# A helical minibinder against Buchnera inorganic pyrophosphatase

The target is inorganic pyrophosphatase from Buchnera aphidicola subsp. Schizaphis graminum: MNLNLIKAGNNIPSDIYVIIEISSNSSPIKYEVDKQSGVLFVDRFIPTPMFYPCNYGYINETLSLDGDPLDVLVPSPYPIQSNVVINCKPVGILKMHDESGNDAKIIAVPNDKVSKEYENINDISDISELLKKQISHFFQYYKTLEKEKWVEIIGWGDHHEAKLEIKNSYDRAKKNTSLK

The starting binder has 94 residues: GREDEEALARLIDRVARELARELGDTSERMIAVFRKRLRFLANEYDVERMLEYVRFWAERGGFSPGQIARKIAVARRLLREVLRLKEEALRRRQ

The binder's helix 2 lies across two target loops, Leu63 to Gly67 and Glu99 to Gly101. Helix 3 runs from the target helix bearing Glu165 and Arg172 toward His97, Asn102, Trp150 and Glu152. Helix 4 meets the target's tail around Leu179.

Every structure here is predicted, and every effect on binding is judged from those computed complexes, not measured. Each mutant is compared with the parent sequence, the best design so far. Replacements are always in the binder.

## The central loops and neighbouring strands

Changing lysine 36 to arginine, arginine 49 to lysine, glutamate 59 to arginine and arginine 93 to alanine is expected to leave binding as is. Arg36 still rests on target Asp66, and Lys49 keeps the charge needed for a salt bridge to target Glu165. Position 59 makes no lasting contact. Ala93 loses a hydrogen bond to the backbone of target Leu179, with no evident net cost. The parent sequence stays.

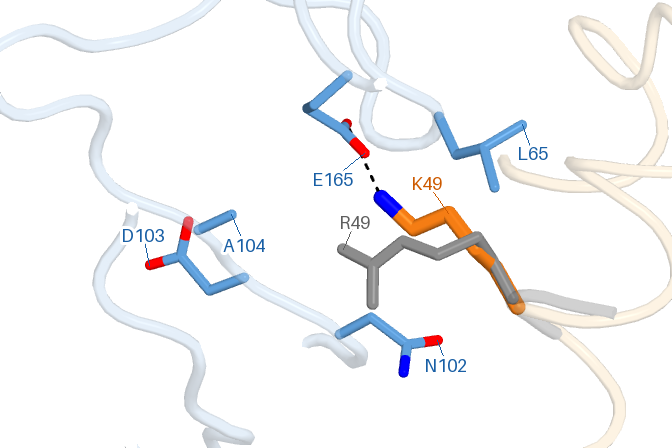
Arginine 49 to lysine, with the old side chain gray, the new one orange, and target residues including Leu65, Asn102 and Glu165 blue. The close-ups each come from a single predicted structure, whose polar contacts are dashed; some don't hold up in repeat predictions, and the text doesn't count them.

Where arginine 49 goes to leucine, tyrosine 53 to aspartate, phenylalanine 56 to methionine and arginine 93 to glutamine, predicted affinity climbs. On helix 3, Leu49 trades the salt bridge for hydrophobic contact with target Leu65. Asp53 stays against target Gly101 and Asn102, as the tyrosine does, but adds hydrogen bonds to the Asn102 backbone and side chain. Met56 keeps target His97 and leaves Glu152, while Gln93 retains the bond to the tail. A better fit at 49 and 53 is plausible, though no replacement is isolated. All four are carried forward.

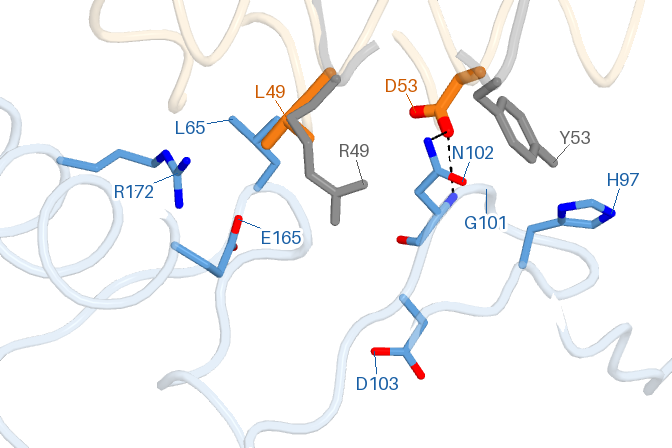
Tyrosine 53 to aspartate and arginine 49 to leucine, with target Leu65, Gly101, Asn102 and Glu165.

Swapping glutamate 5 to leucine and arginine 37 to leucine leaves an equally good binder in the model. Position 5, on helix 1, only grazes target Leu179 either way. Leu37 keeps contact with target Leu65 but cannot make the arginine's hydrogen bonds to the Ser100 and Asn102 backbone, so those bonds seem dispensable. Neither replacement is kept.

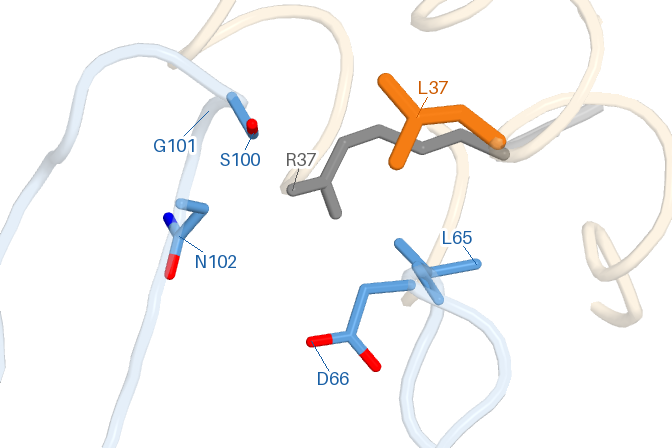
Arginine 37 to leucine, with target Leu65, Ser100 and Asn102.

My guess from the prediction is that changing lysine 36 to tryptophan and lysine 86 to alanine weakens binding greatly. In the parent sequence, Lys36 lies against target Asp66, and Lys86 on helix 4 just reaches target Asn176 and Leu179. The mutant cannot be placed reliably and is dropped. A bulky indole may suit the acidic loop poorly, but the loss of Lys86 could also matter.

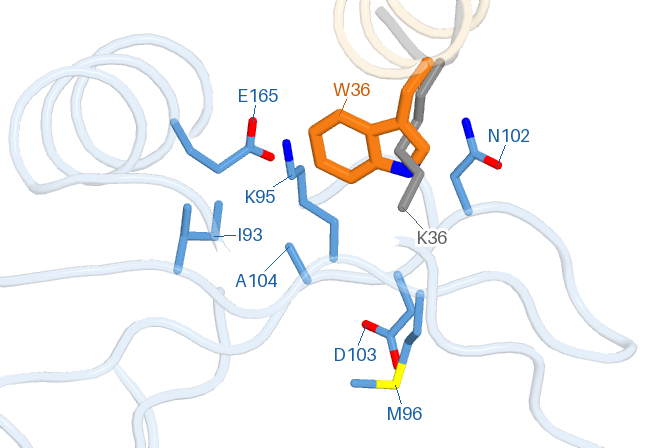
Lysine 36 to tryptophan, with the old binder laid onto the new pose near target Lys95, Met96 and Asn102.

Changing methionine 56 to tyrosine and arginine 60 to valine is expected to make little difference to binding. Tyr56 extends from target His97 to Trp150 and hydrogen-bonds to Glu152. The short Val60 gives up the arginine's contact with that same tryptophan and its salt bridge to that glutamate. Gain and loss may cancel, and the parent sequence stands.

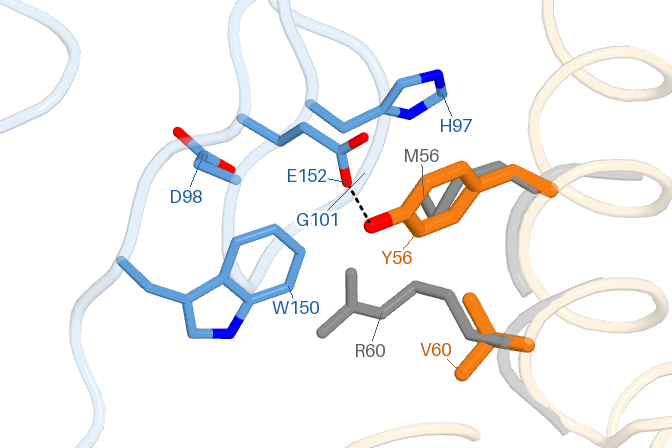
Methionine 56 to tyrosine and arginine 60 to valine, with target His97, Trp150 and Glu152.

Where arginine 29 goes to glutamate, phenylalanine 40 to glutamine, asparagine 43 to serine and aspartate 46 to glutamine, predicted affinity falls sharply. No trustworthy pose emerges, so I can only reason from the parent sequence. There, Phe40 covers target Leu63, Leu65 and Gly67, and Asp46 pairs with target Arg172. Arg29 hydrogen-bonds to the backbone of target Glu99, and Asn43 to target Asn168. Removing a ring and a salt bridge while putting an acid near Glu99 could all contribute. The mutant is discarded.

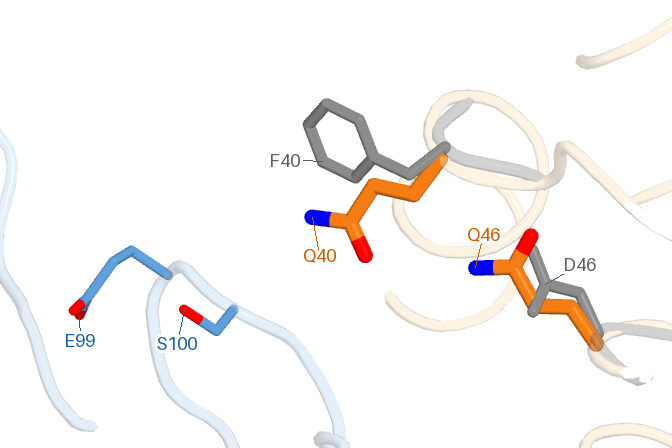
Phenylalanine 40 to glutamine and aspartate 46 to glutamine, with the old binder laid onto the new pose near target Glu99 and Ser100.

Swapping arginine 37 to histidine and aspartate 53 to serine gives a weaker predicted binder, which is not kept. His37 retains target Leu65 and the bond to Ser100, more than the tolerated leucine does, so I suspect position 53. The smaller serine bonds to target His97 and the Asn102 backbone, but no longer packs against Asn102 or bonds to its side chain. Binder Ala42 also loses its packing against target Arg172 and Lys175.

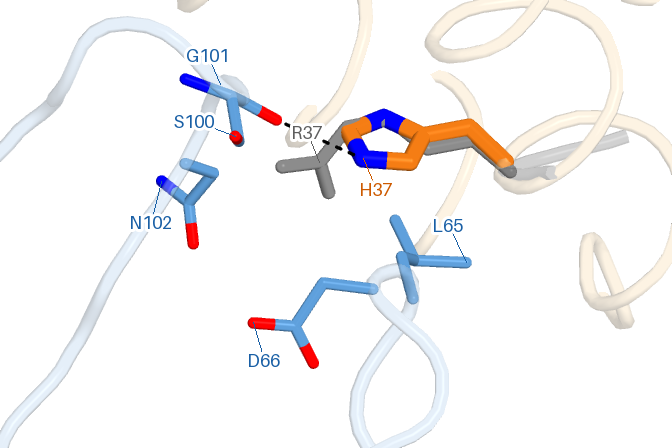
Arginine 37 to histidine, with target Leu65, Ser100 and Asn102.

My reading of the model is that changing methionine 56 to leucine and tryptophan 57 to asparagine leaves binding unchanged. Leu56 keeps target His97 and adds Ile154, while Asn57 loses the indole's contact with target Ser100 and Gly101. The new hydrophobic contact may compensate, or the indole may contribute little. Neither is retained.

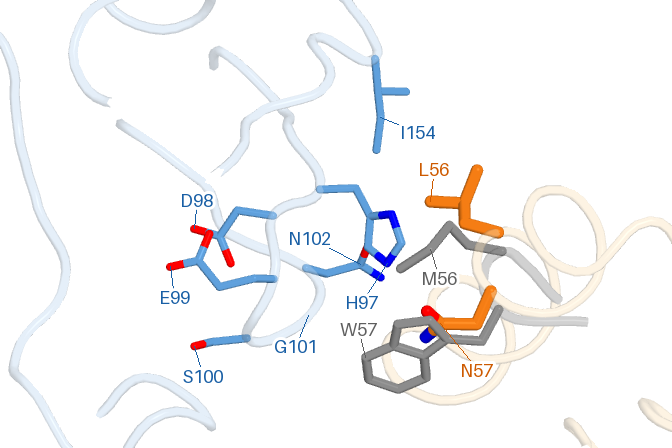
Methionine 56 to leucine and tryptophan 57 to asparagine, with target His97, Ser100, Gly101 and Ile154.

## The Leu65 loop and the rim of the site

Changing lysine 36 to arginine, phenylalanine 40 to histidine, glutamate 52 to aspartate and glutamine 93 to arginine is expected to leave binding as is. His40 still covers target Leu63 and Leu65, and both it and Arg36 hydrogen-bond to that loop's backbone. Arg93 bonds more extensively along the target's tail, while the shorter Asp52 loses a bond to target Asn102. The added bonds bring no net gain, perhaps because they merely replace bonds to water. The parent sequence stays.

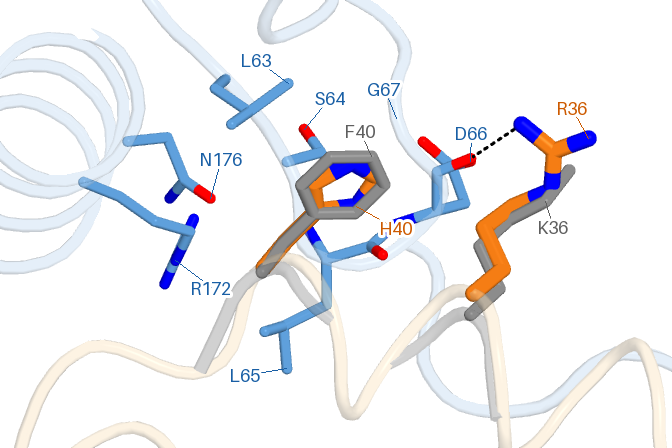
Phenylalanine 40 to histidine and lysine 36 to arginine, with target Leu63, Leu65, Asp66 and Gly67.

Where only phenylalanine 40 to histidine and glutamate 52 to aspartate are made, predicted affinity is preserved. His40 again lies on both target leucines, suggesting that either flat ring can serve, and here Asp52 hydrogen-bonds to target His97 and Asn102. The pair is not adopted.

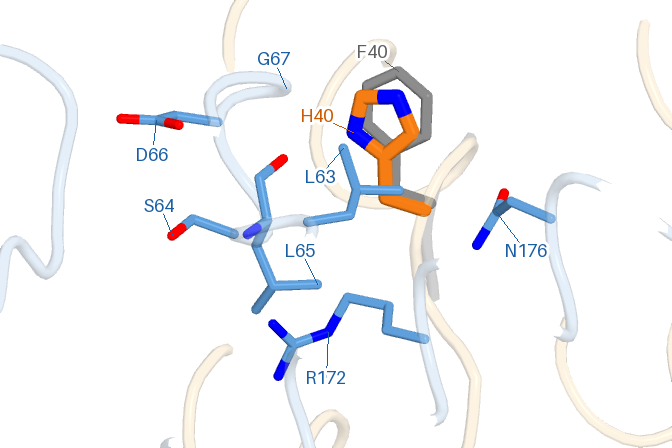
Phenylalanine 40 to histidine, with target Leu63, Leu65 and Asn176.

Swapping asparagine 43 to serine and alanine 89 to isoleucine gives a stronger predicted binder. Ser43, in the loop before helix 3, loses the hydrogen bond to target Asn168. Ile89 on helix 4 just reaches target Leu179, which alanine does not, and binder Lys86 settles against that leucine too. Better packing around the tail may help, but these small shifts do not fully explain the gain. Both replacements join the parent sequence.

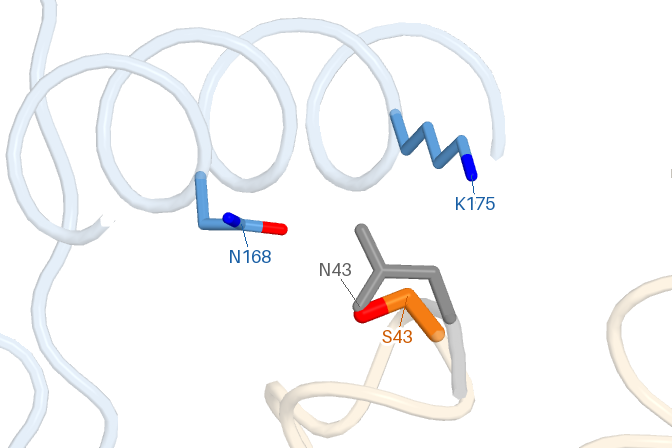
Asparagine 43 to serine, with target Asn168 and Lys175.

My guess from the model is that changing glutamate 52 to aspartate and glutamate 59 to arginine leaves binding unchanged. Either acid at 52 only brushes target Asn102 here, and neither residue at 59 holds a contact. Both positions look peripheral, and the parent sequence stands.

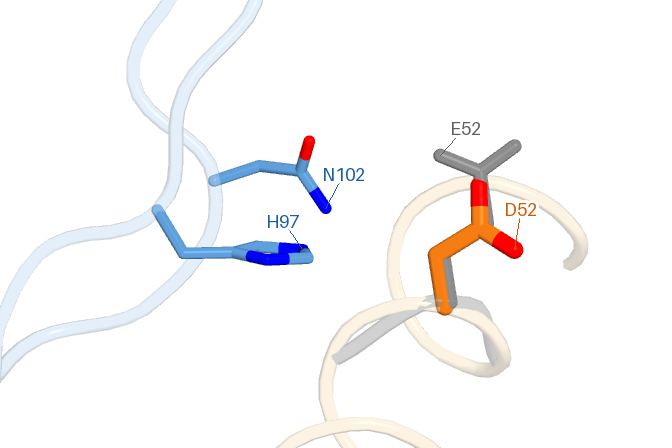
Glutamate 52 to aspartate, with target His97 and Asn102.

Changing lysine 36 to arginine and phenylalanine 40 to histidine is expected to preserve binding. Both keep the old packing and add hydrogen bonds, Arg36 to the backbone of target Asp66 and His40 to that of target Leu65. A long cation and a ring appear sufficient, with or without those bonds. Neither replacement is kept.

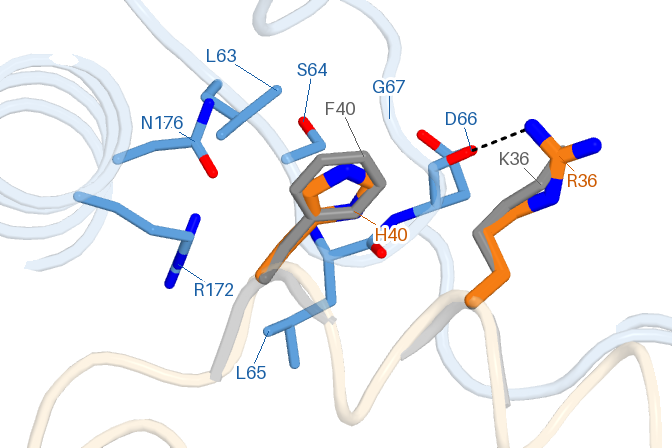
Phenylalanine 40 to histidine and lysine 36 to arginine, along target Leu63 to Gly67.

## The target's tail and the Ser100 loop

Where lysine 86 goes to tryptophan and isoleucine 89 to aspartate, predicted affinity slips. Trp86 keeps target Leu179 and adds Asn176, but Asp89 loses the isoleucine's light touch on Leu179. Binder Ala42 also loses packing against the target helix, and binder Phe40 its backbone bond to target Asn176. A carboxylate may be a poor neighbour for leucine, or the indole may nudge the helix aside. The mutant is dropped.

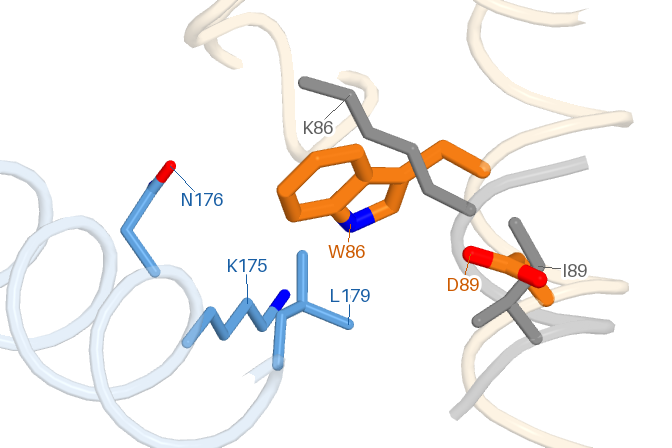
Lysine 86 to tryptophan and isoleucine 89 to aspartate, with target Lys175, Asn176 and Leu179.

Swapping glutamate 5 to methionine and valine 33 to isoleucine gives a slightly stronger binder in the model. Met5 lies against target Leu179 and Lys180, where the glutamate has no lasting contact. Ile33 on helix 2 sits on target Ser100, as valine does. Methionine's nonpolar reach, longer than that of the earlier leucine, may account for the small gain, though Ile33 could share in it. Both are carried forward.

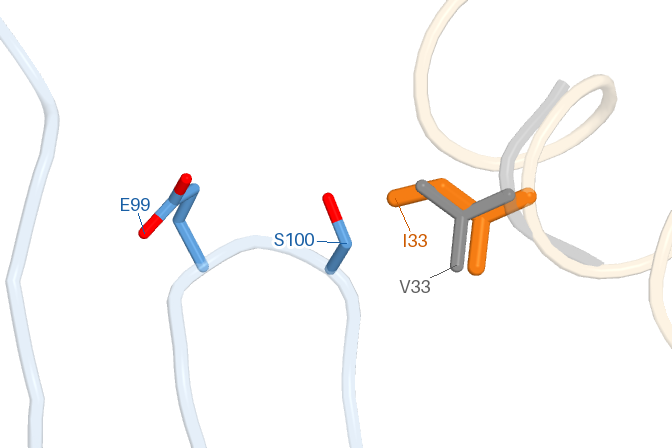
Valine 33 to isoleucine, with target Glu99 and Ser100.

My reading of the prediction is that changing aspartate 53 to asparagine and glutamine 93 to leucine leaves binding unchanged. Asn53 fits against target Gly101 and Asn102 and hydrogen-bonds to the latter, so shape and polarity probably matter more than charge. Leu93 gives up a bond to the backbone of target Lys180. The parent sequence stays.

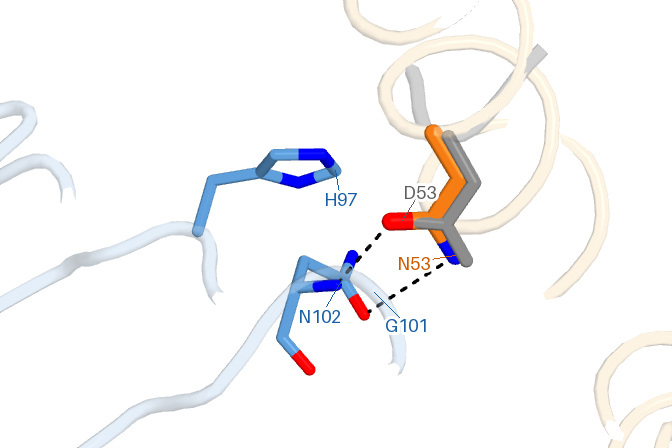
Aspartate 53 to asparagine, with target His97, Gly101 and Asn102.

## The Trp150 edge and the central loops

Changing leucine 41 to tyrosine and arginine 60 to methionine is expected to weaken binding slightly. Loop position 41 only skims target Leu65 either way. Met60 makes less contact with target Trp150 than arginine does, and binder Met56 leaves that ring too. Thinner cover of Trp150 may be the cost, since Tyr56 supplies it in the tolerated Val60 mutant, but Tyr41 cannot be excluded. Neither is kept.

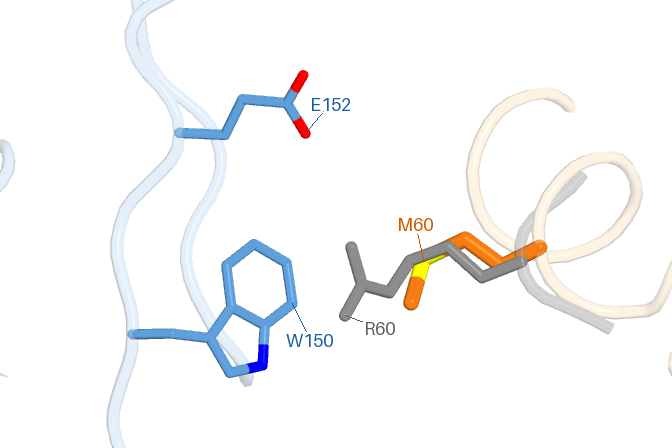
Arginine 60 to methionine, with target Trp150 and Glu152.

Where arginine 60 goes to leucine and glutamine 93 to proline, predicted affinity holds. Leu60 scarcely reaches target Trp150, and Pro93 loses the bond to target Lys180. This suggests that neither contact is essential, and that losing Arg60 does not by itself explain the previous dip. The parent sequence is unchanged.

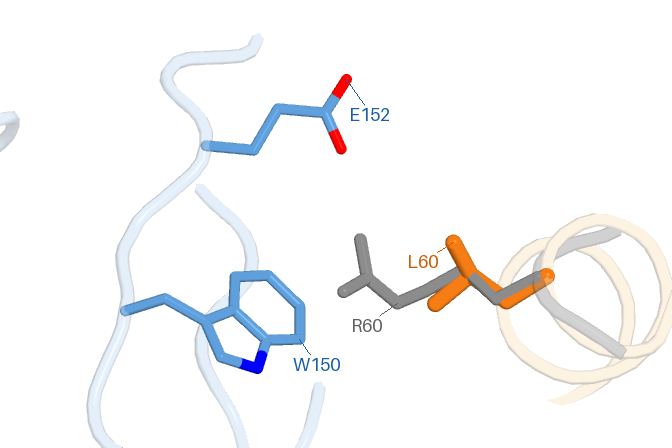
Arginine 60 to leucine, with target Trp150 and Glu152.

Swapping glycine 24 to glutamate, phenylalanine 40 to histidine, tryptophan 57 to phenylalanine and glutamate 59 to arginine leaves an equally good predicted binder. Loop position 24 stays out of contact, His40 keeps target Leu63 and Leu65, and Phe57 takes over the indole's place on the target's Ser100 loop. Arg59 gains a salt bridge to target Glu152, perhaps too exposed to add much. None is adopted.

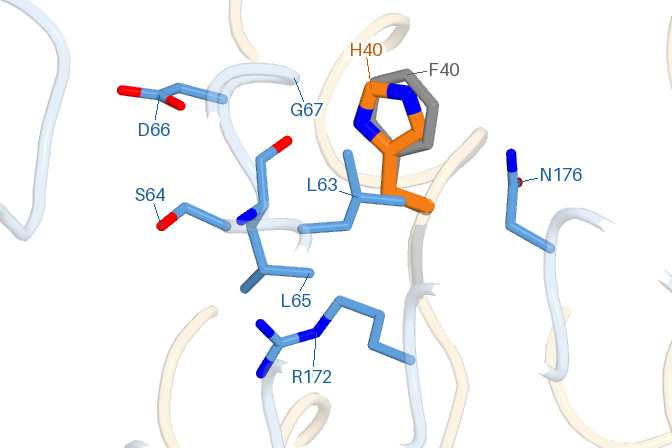
Phenylalanine 40 to histidine, with target Leu63, Leu65, Gly67 and Asn176.

## The whole interface

The best design overall is: GREDMEALARLIDRVARELARELGDTSERMIAIFRKRLRFLASEYDVELMLEDVRMWAERGGFSPGQIARKIAVARRLLREVLRLKEEILRRQQ

It differs from the start by Met5, Ile33, Ser43, Leu49, Asp53, Met56, Ile89 and Gln93, and is predicted to bind far better, with a confidently modelled interface.

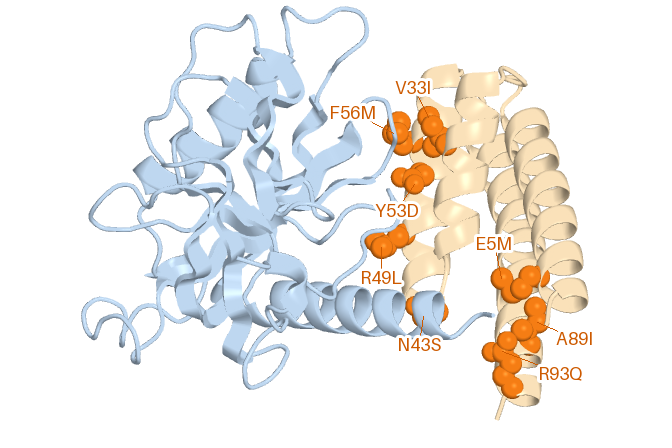
The final complex, with the target pale blue, the binder pale orange and side chains that differ from the start as orange spheres.

The predictions favor a binder that surrounds target Leu65, using a ring at 40 (phenylalanine or histidine), leucine at 49 and a side chain with nonpolar length at 37. They favor aspartate or asparagine at 53, fitted against target Gly101 and Asn102, and lysine or arginine at 36 beside target Asp66. Around target Leu179, the preferred surface is largely nonpolar, built from binder Met5, Ile89, Leu90 and the long side chain of Lys86. Binder Tyr45 and Asp46 hold target Glu165 and Arg172 in both the starting and final models, though neither is tested alone.

Positions 52, 56, 57, 59, 60 and 93 accept some variety, and extra hydrogen bonds or salt bridges at the rim bring no clear predicted gain. Because replacements come in groups, the warnings apply to combinations. The predictions disfavor serine at 53 with histidine at 37, tryptophan at 86 with aspartate at 89 and, mildly, tyrosine at 41 with methionine at 60. Above all, they argue against tryptophan at 36 with alanine at 86, and against stripping away Arg29, the ring at 40 and the acid at 46 together.